Designing a small binder for a cupin protein

The target was a cupin domain-containing protein from Actinomycetes, possibly one domain of it.

Target sequence: MNIEPTISTVKNPPEQFAGDVWVDPIAAPHEADQRMTAALVRFAPGARTAWHSHARGQYLRVTAGVARFGDRDGTIIEVHPGQTLYTPPGQDHWHAAAPGCFMEHIALLESADDPADTTTWKEHITDDEYEGRRP

Starting binder sequence: SEEERELEAIFRELAKWIAIGGYELSDEFLREAEDFVRRVEAAKDVSPELRRRSAYIKLVLESVRRKRRRKQ

This is the structural model for those sequences.
Amino acid sequence: MNIEPTISTVKNPPEQFAGDVWVDPIAAPHEADQRMTAALVRFAPGARTAWHSHARGQYLRVTAGVARFGDRDGTIIEVHPGQTLYTPPGQDHWHAAAPGCFMEHIALLESADDPADTTTWKEHITDDEYEGRRP
Amino acid sequence: SEEERELEAIFRELAKWIAIGGYELSDEFLREAEDFVRRVEAAKDVSPELRRRSAYIKLVLESVRRKRRRKQ
Repeated sequence: MNIEPTISTVKNPPEQFAGDVWVDPIAAPHEADQRMTAALVRFAPGARTAWHSHARGQYLRVTAGVARFGDRDGTIIEVHPGQTLYTPPGQDHWHAAAPGCFMEHIALLESADDPADTTTWKEHITDDEYEGRRP
Repeated sequence: SEEERELEAIFRELAKWIAIGGYELSDEFLREAEDFVRRVEAAKDVSPELRRRSAYIKLVLESVRRKRRRKQ
């Protein structure tokens, strides 16, 4: 057993995120038989992901600030520190800091059998989608 | 060995890309992953652990290449 080496914080690319988001990796597979993936993700106020889905679903544990999560049905869920959101396999969703708030969550997921299929990224969300306004 | 320690450090950097699910988005990941696999395969004295890590990175590389071909 060992203490895992510190891995540098990654700022996510603008294709996947709007605003400022930083990722600290926690766990990743070391071998083909491992699936665990985890990261701490920090959102500046107003920052948000693009639409995306996870082949094996995802748990999102909010650790600080106020989170906003949305789906294609227009549902928006506000999540607070100590709460965990579950997204089932294949559900398109987005993550954001709530308006005027920062947000921090742990993301927990499994890699797919074909690793490149683990996450499917799609278009950026609109301001109307983020605010819960009708199209 | 010195080379093994260097290759371990390279793997840790590749691991951050794996952890954030960024395989699809980074030509840098592909380039560094290819170089890592090539160096482990060429090295004469690497641990079984480092060989398993290289085999996993090779799996990820092939997965990303397949996905990119489907999008073309």

Every structure and binding outcome here was a prediction from a modeled interface, and none was measured.

The first variant changed the binder's Arg12 to Glu, Leu25 to His and Arg53 to Leu, and predicted binding was greatly reduced. Arg12 had rested on target Pro5, Arg53 had hydrogen-bonded to target His30, and Leu25 had been peripheral. The variant could not be placed reliably, leaving the cause unresolved, and the start remained the parent sequence.

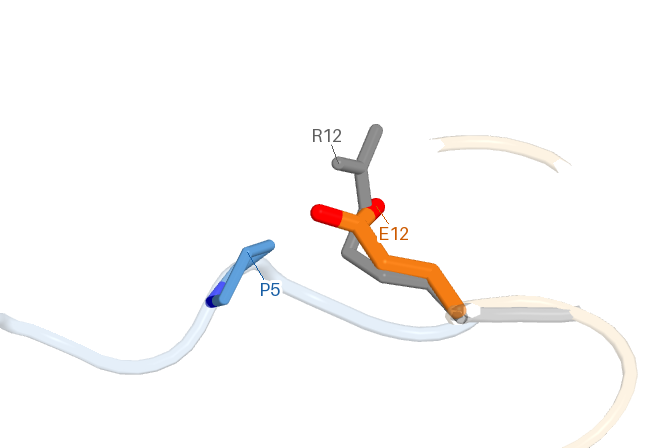
Arg12 to Glu is overlaid on the parent pose near target Pro5, with the old side chain gray, the new one orange and target residues blue. The close-ups each come from a single predicted structure, whose polar contacts are dashed; the text counts only contacts that most of the models share.

Lys16 to Ile, Ala19 to Leu and Val64 to Phe together ranked worse. In the parent sequence, Lys16 lay against target Ile7 and Pro25, Ala19 met target Ala28, and Val64 grazed target Ala116. Added hydrophobicity brought no benefit here, and the modeled arrangement was too uncertain to show why.

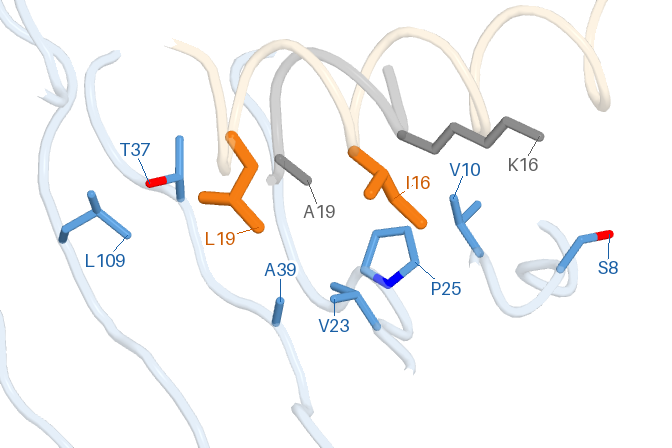
Ala19 to Leu and Lys16 to Ile are shown with target Val10, Val23, Pro25 and Thr37.

Phe11 to Arg with Arg53 to Met was computed to be strongly favorable and became the parent sequence. Phe11 had simply leaned on target His30. Arg11 kept that contact, formed a salt bridge with target Glu4, and hydrogen-bonded to target His30 and the backbone of Ala28 and Pro29. Arginine's charged, multi-donor tip plausibly suited this cluster of acceptors. Met53 gave up the hydrogen bond to target His30, and the binder shifted, gaining contacts with target Pro5, Ile7 and Ser8 while losing some at Pro115 and Ala116. Neither substitution could take sole credit.

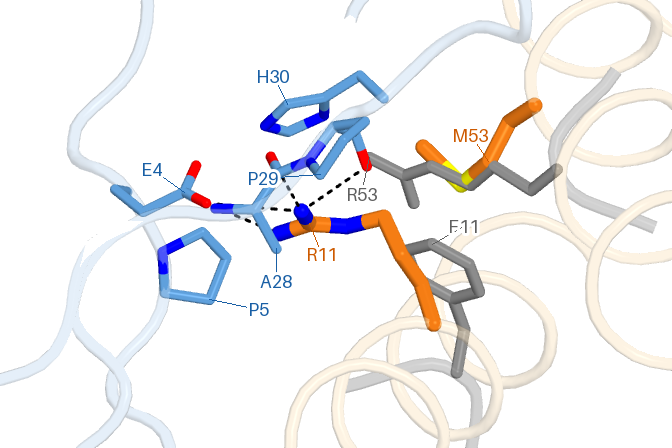
Phe11 to Arg and Arg53 to Met are shown with target Glu4, Ala28, Pro29 and His30.

A variant with Arg11 to Leu, Ala19 to Met and Met53 to Arg ranked far worse. Leu11 made no lasting contact, although Arg53 took over bonds to target Glu4 and His30, and Met19 reached target Pro25, Ala28, Thr37 and Ala38. The binder moved, bringing its Glu49 near the like-charged target Glu4 and taking its Trp17 off target Pro115 and Ala116. These losses may have outweighed the gains.

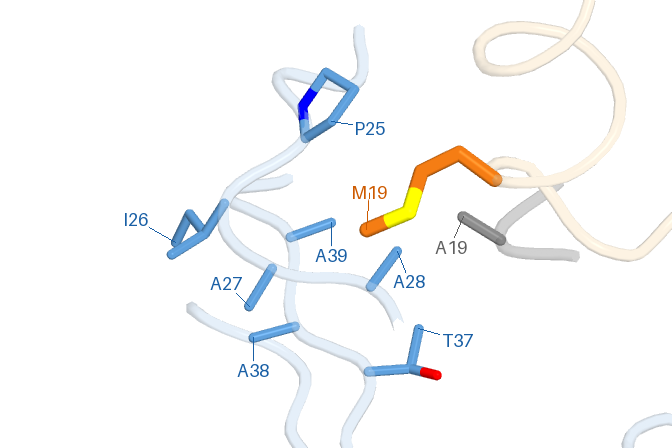
Ala19 to Met is shown with target Pro25, Ala28, Thr37 and Ala38.

Arg12 to Met, Arg52 to Ser and Lys67 to Glu were predicted to be very damaging. No dependable complex emerged, but serine could not have reproduced Arg52's salt bridge to target Glu31. Glu67 also put negative charge where lysine had touched target Ala116, between two aspartates. The loss of Arg12, which had met target Pro5 and Ile7, could not be judged separately.

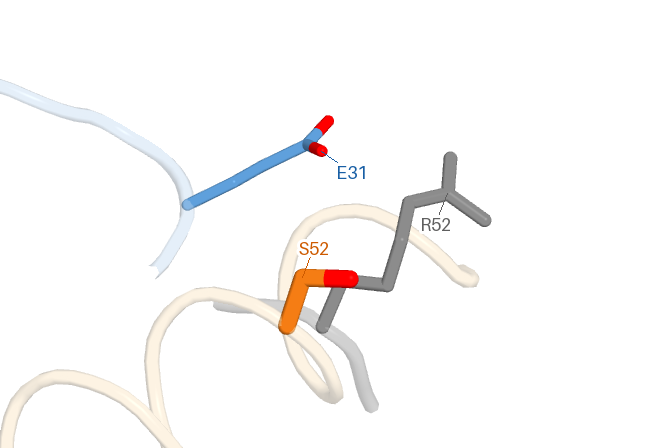
Arg52 to Ser is overlaid on the parent pose beside target Glu31.

Predicted binding fell sharply with Leu59 to Ile and Ser63 to Met. Both original residues sat against target Pro115, and Ser63 also hydrogen-bonded to target Asp114 and the Ala116 backbone. The new geometry was uncertain, but methionine, being longer and lacking a hydroxyl, probably fitted this close polar site poorly.

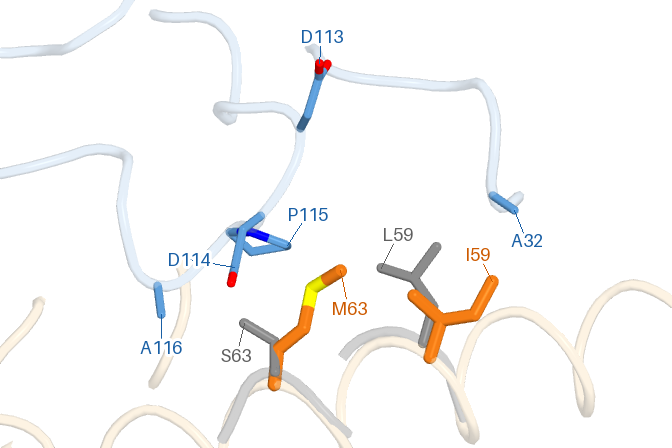
Ser63 to Met and Leu59 to Ile are shown with target Asp114, Pro115 and Ala116.

Ala19 to Phe, Gly22 to Asn and Tyr23 to Phe left predicted binding essentially unchanged, so the parent sequence stayed. Where alanine had only brushed target Pro25, Phe19 spread over a largely hydrophobic strand surface that included target Val23, Ala39 and Leu109. Asn22 met target Gln16, and Phe23 kept tyrosine's contact with target Val10. The binder's Ile20 traded contact with target Val23 for a backbone hydrogen bond to target Trp121. Broader contact gave no net advantage.

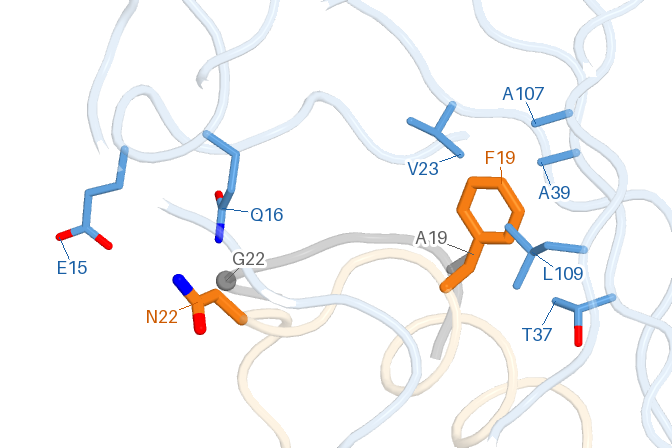
Ala19 to Phe and Gly22 to Asn are shown with target Gln16, Val23, Ala39 and Leu109.

The pairing of Glu8 to Ala and Val60 to Ile was computed to be unfavorable. Ala8 lost glutamate's contact with target Pro5, presumably through shorter reach, and Ile60 did not maintain valine's faint touch on target Pro115. New contacts from the binder's Ile18 and Ala19, to target Thr37 and Pro25, apparently failed to compensate.

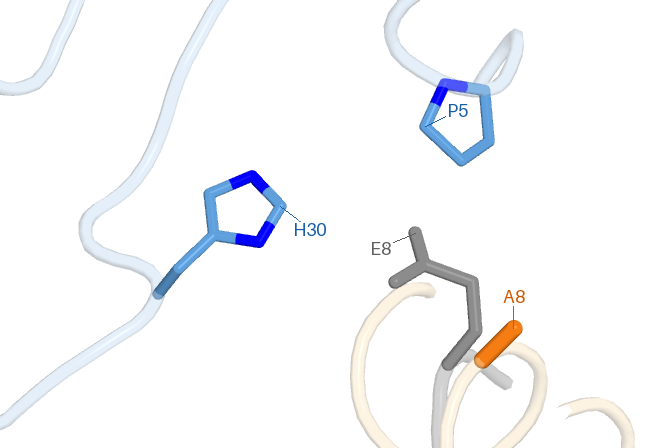
Glu8 to Ala is shown with target Pro5 and His30.

Val60 to Gln with Ser63 to Thr ranked much worse and gave no trustworthy placement. Threonine retained a hydroxyl, but its extra methyl may have crowded the target's Asp114 to Ala116 loop. A polar Gln60 near target Pro115 could also have contributed.

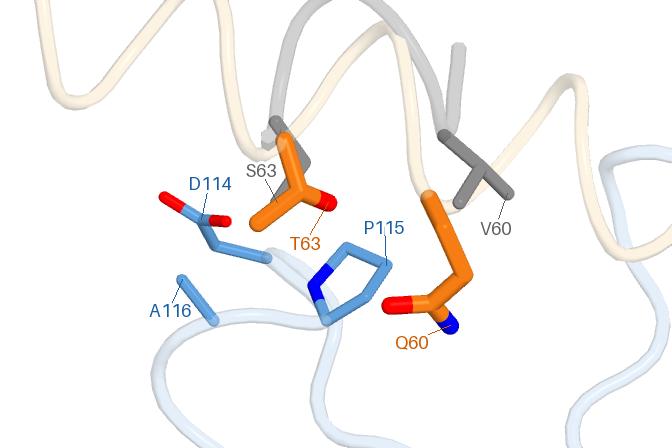
Ser63 to Thr and Val60 to Gln are shown with target Asp114, Pro115 and Ala116.

Combining Arg12 to Met, Tyr56 to His and Ser63 to Ile was predicted to be severely damaging. Tyr56 had covered the target loop from Pro29 to Ala32. Histidine offered a smaller ring, and isoleucine could not supply Ser63's side-chain hydrogen bonds. Without a reliable structure, these remained only likely explanations.

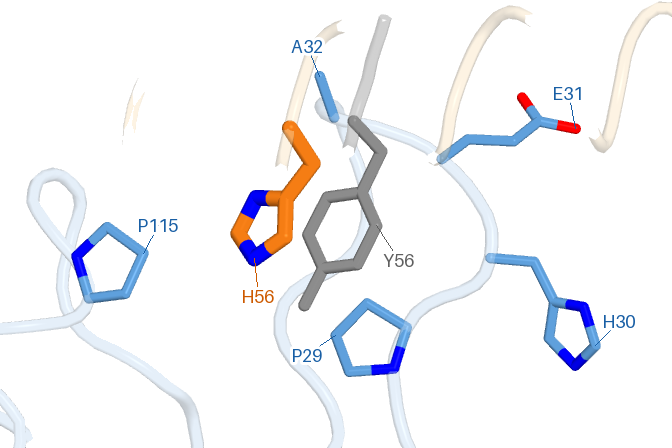
Tyr56 to His is overlaid on the parent pose with target Pro29, His30, Glu31 and Ala32.

With Ala19 to Lys and Gly22 to Pro, predicted binding was much reduced and the binder's position was unresolved. Neither original residue had made much contact. Lysine may have brought charge onto the hydrophobic surface that Phe19 had reached, while proline may have constrained the loop after the binder's first helix.

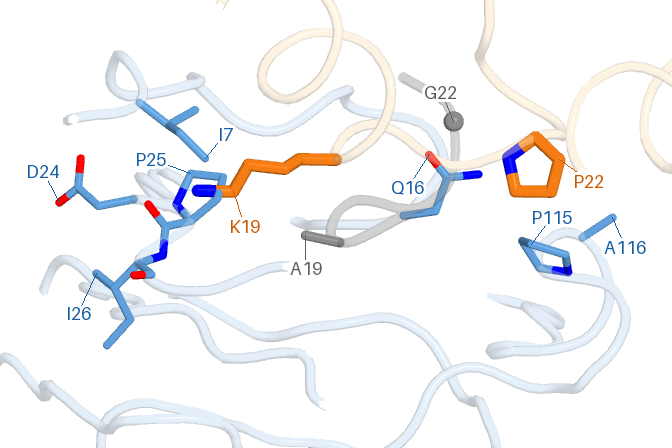
Ala19 to Lys and Gly22 to Pro are overlaid on the parent pose near target Gln16 and Pro25.

Arg12 to Gln, Phe36 to Leu and Leu59 to Lys improved predicted binding, and all three were carried forward. Gln12 kept contact with target Ile7 but left Pro5, and position 36 stayed outside the interface. Lys59 preserved leucine's contact with target Pro115, added one with target Ala32 and hydrogen-bonded to that residue's backbone. A long aliphatic chain ending in a donor seemed to suit the site, despite the nearby positive target Arg35. The binder's Gly22 also gained a backbone hydrogen bond to target Gln16. The individual contributions were not separated.

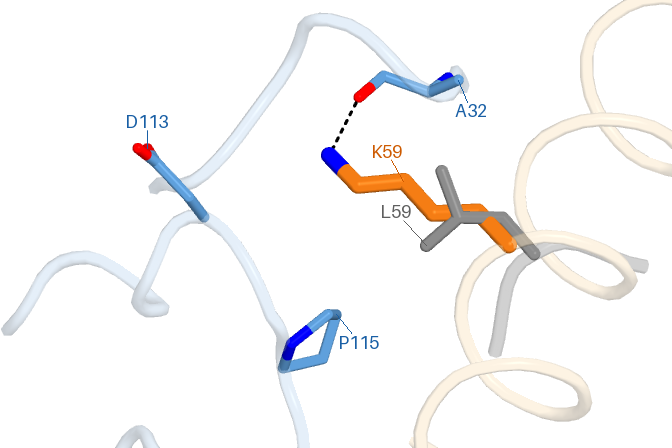
Leu59 to Lys is shown with target Ala32, Asp113 and Pro115.

Gly22 to Asn with Lys44 to Glu was predicted to be tolerated, without displacing the parent sequence. Asn22 lay against target Gln16 in place of glycine's backbone hydrogen bond, while the binder's Ile20 gained one to target Trp121, perhaps an even trade. Position 44 engaged the target with neither charge.

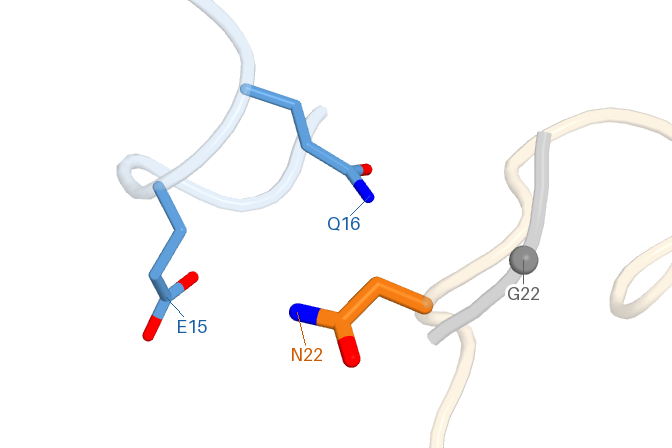
Gly22 to Asn is shown with target Glu15 and Gln16.

Ile18 to Leu, Tyr56 to Asp and Ser63 to Asp were computed to be highly unfavorable, with no credible docking arrangement. Ile18 had touched target Thr37. The two aspartates replaced residues adjoining target Glu31 and Asp114, so charge repulsion was a reasonable suspect, as was the loss of tyrosine's ring.

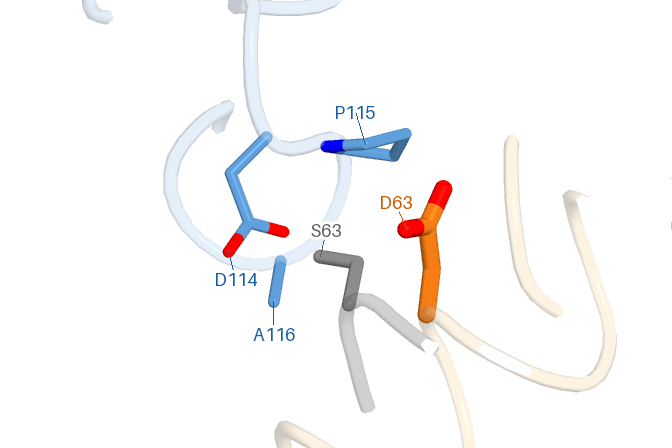
Ser63 to Asp is shown with target Asp114, Pro115 and Ala116.

The variant carrying Arg11 to Tyr, Leu36 to Phe and Glu62 to Arg ranked far below the parent sequence and could not be positioned with confidence. Only Arg11 had engaged the target, and tyrosine could not replace its salt bridge to target Glu4. Effects of the other two substitutions on the binder's own helices could not be excluded.

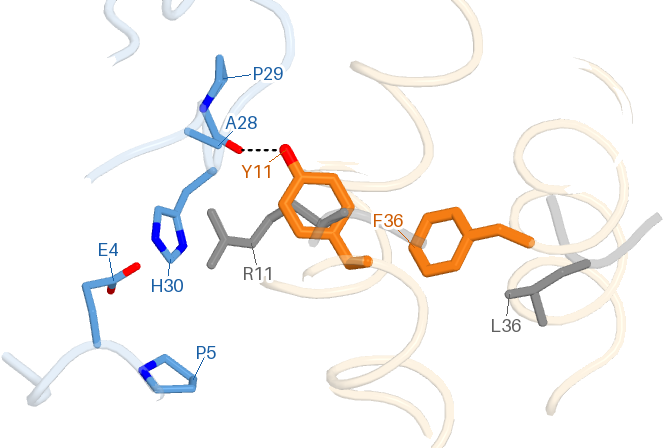
Arg11 to Tyr and Leu36 to Phe are shown with target Glu4, Pro29 and His30.

Gly21 to Asp and Lys67 to Phe were computed to be about neutral and were not kept. Asp21 hydrogen-bonded to target Gln16 and Trp121, whereas glycine had bonded only to Trp121. Phe67 still touched target Ala116 but lost lysine's bond to its backbone. Gains and losses may have canceled.

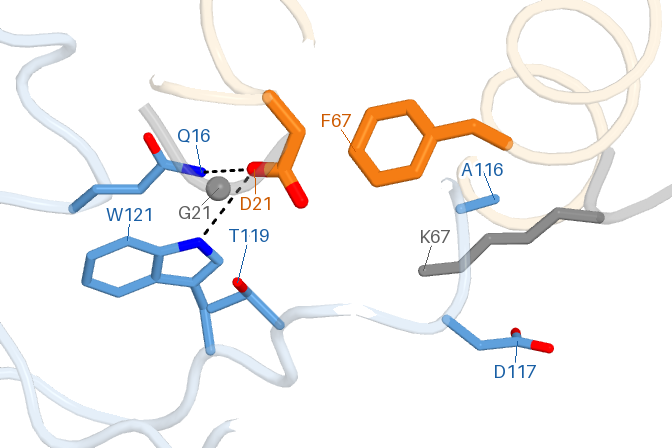
Gly21 to Asp and Lys67 to Phe are shown with target Gln16, Ala116 and Trp121.

Arg11 to Phe with Met53 to Arg ranked about level, so the parent sequence stood. Phe11 gave up arginine's polar network and rested on target Pro29, while Arg53 regained its hydrogen bond to target His30. This undid the pair that had earlier helped so much, suggesting that its value depended on the surrounding sequence. The contacts did not explain the difference.

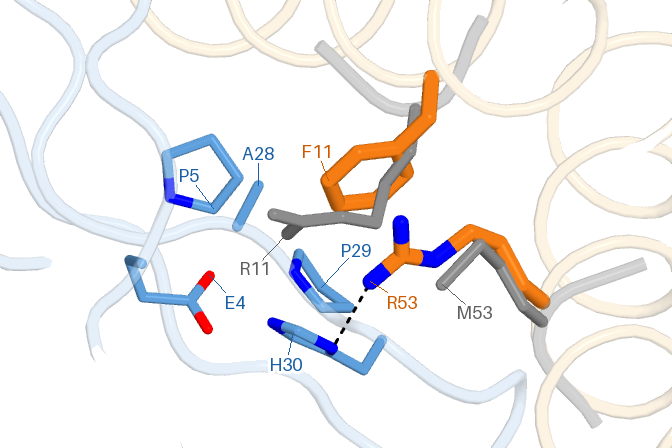
Arg11 to Phe and Met53 to Arg are shown with target Glu4, Pro29 and His30.

The best design carried Arg11, Gln12, Leu36, Met53 and Lys59, and it ranked far above the start, with a confidently predicted interface.

Final binder sequence: SEEERELEAIRQELAKWIAIGGYELSDEFLREAEDLVRRVEAAKDVSPELRRMSAYIKKVLESVRRKRRRKQ

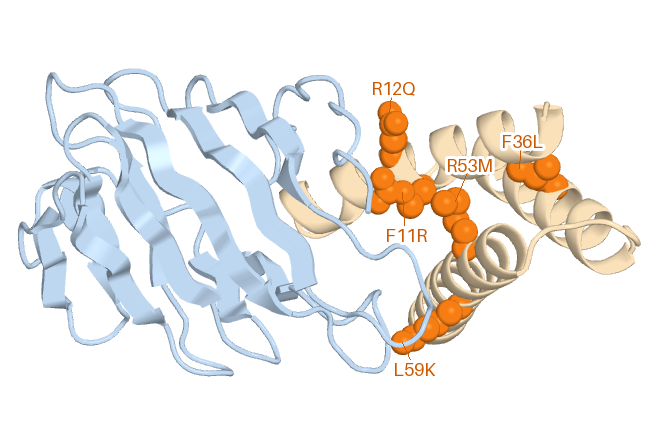
The final complex is shown with the target pale blue, the binder pale orange and the side chains that differ from the start as orange spheres.

The predictions favored a binder whose third helix met the target's acidic loops with positive residues: Arg52 at target Glu31, and Arg66 and Arg70 at target Asp114 and Asp117. Between them, the binder offered a broad aromatic ring at 56, a lysine at 59 reaching the target's Ala32 backbone, and a small hydroxyl side chain at 63. Every variant that replaced Tyr56 or Ser63 ranked far worse, though always with other substitutions present.

On the first helix, the predictions favored a hydrogen-bond donor for target His30, either Arg11 or, in the later background, Arg53 paired with Phe11. The binder's Lys16, Trp17, Ile18 and Ile20 supplied nonpolar contact, and its glycines at 21 and 22 offered backbone hydrogen bonds. The predictions argued against bulk at 63, acidic residues facing the target's acidic loops, and lysine at 19 together with proline at 22. No variant with a larger side chain at 19 improved predicted binding.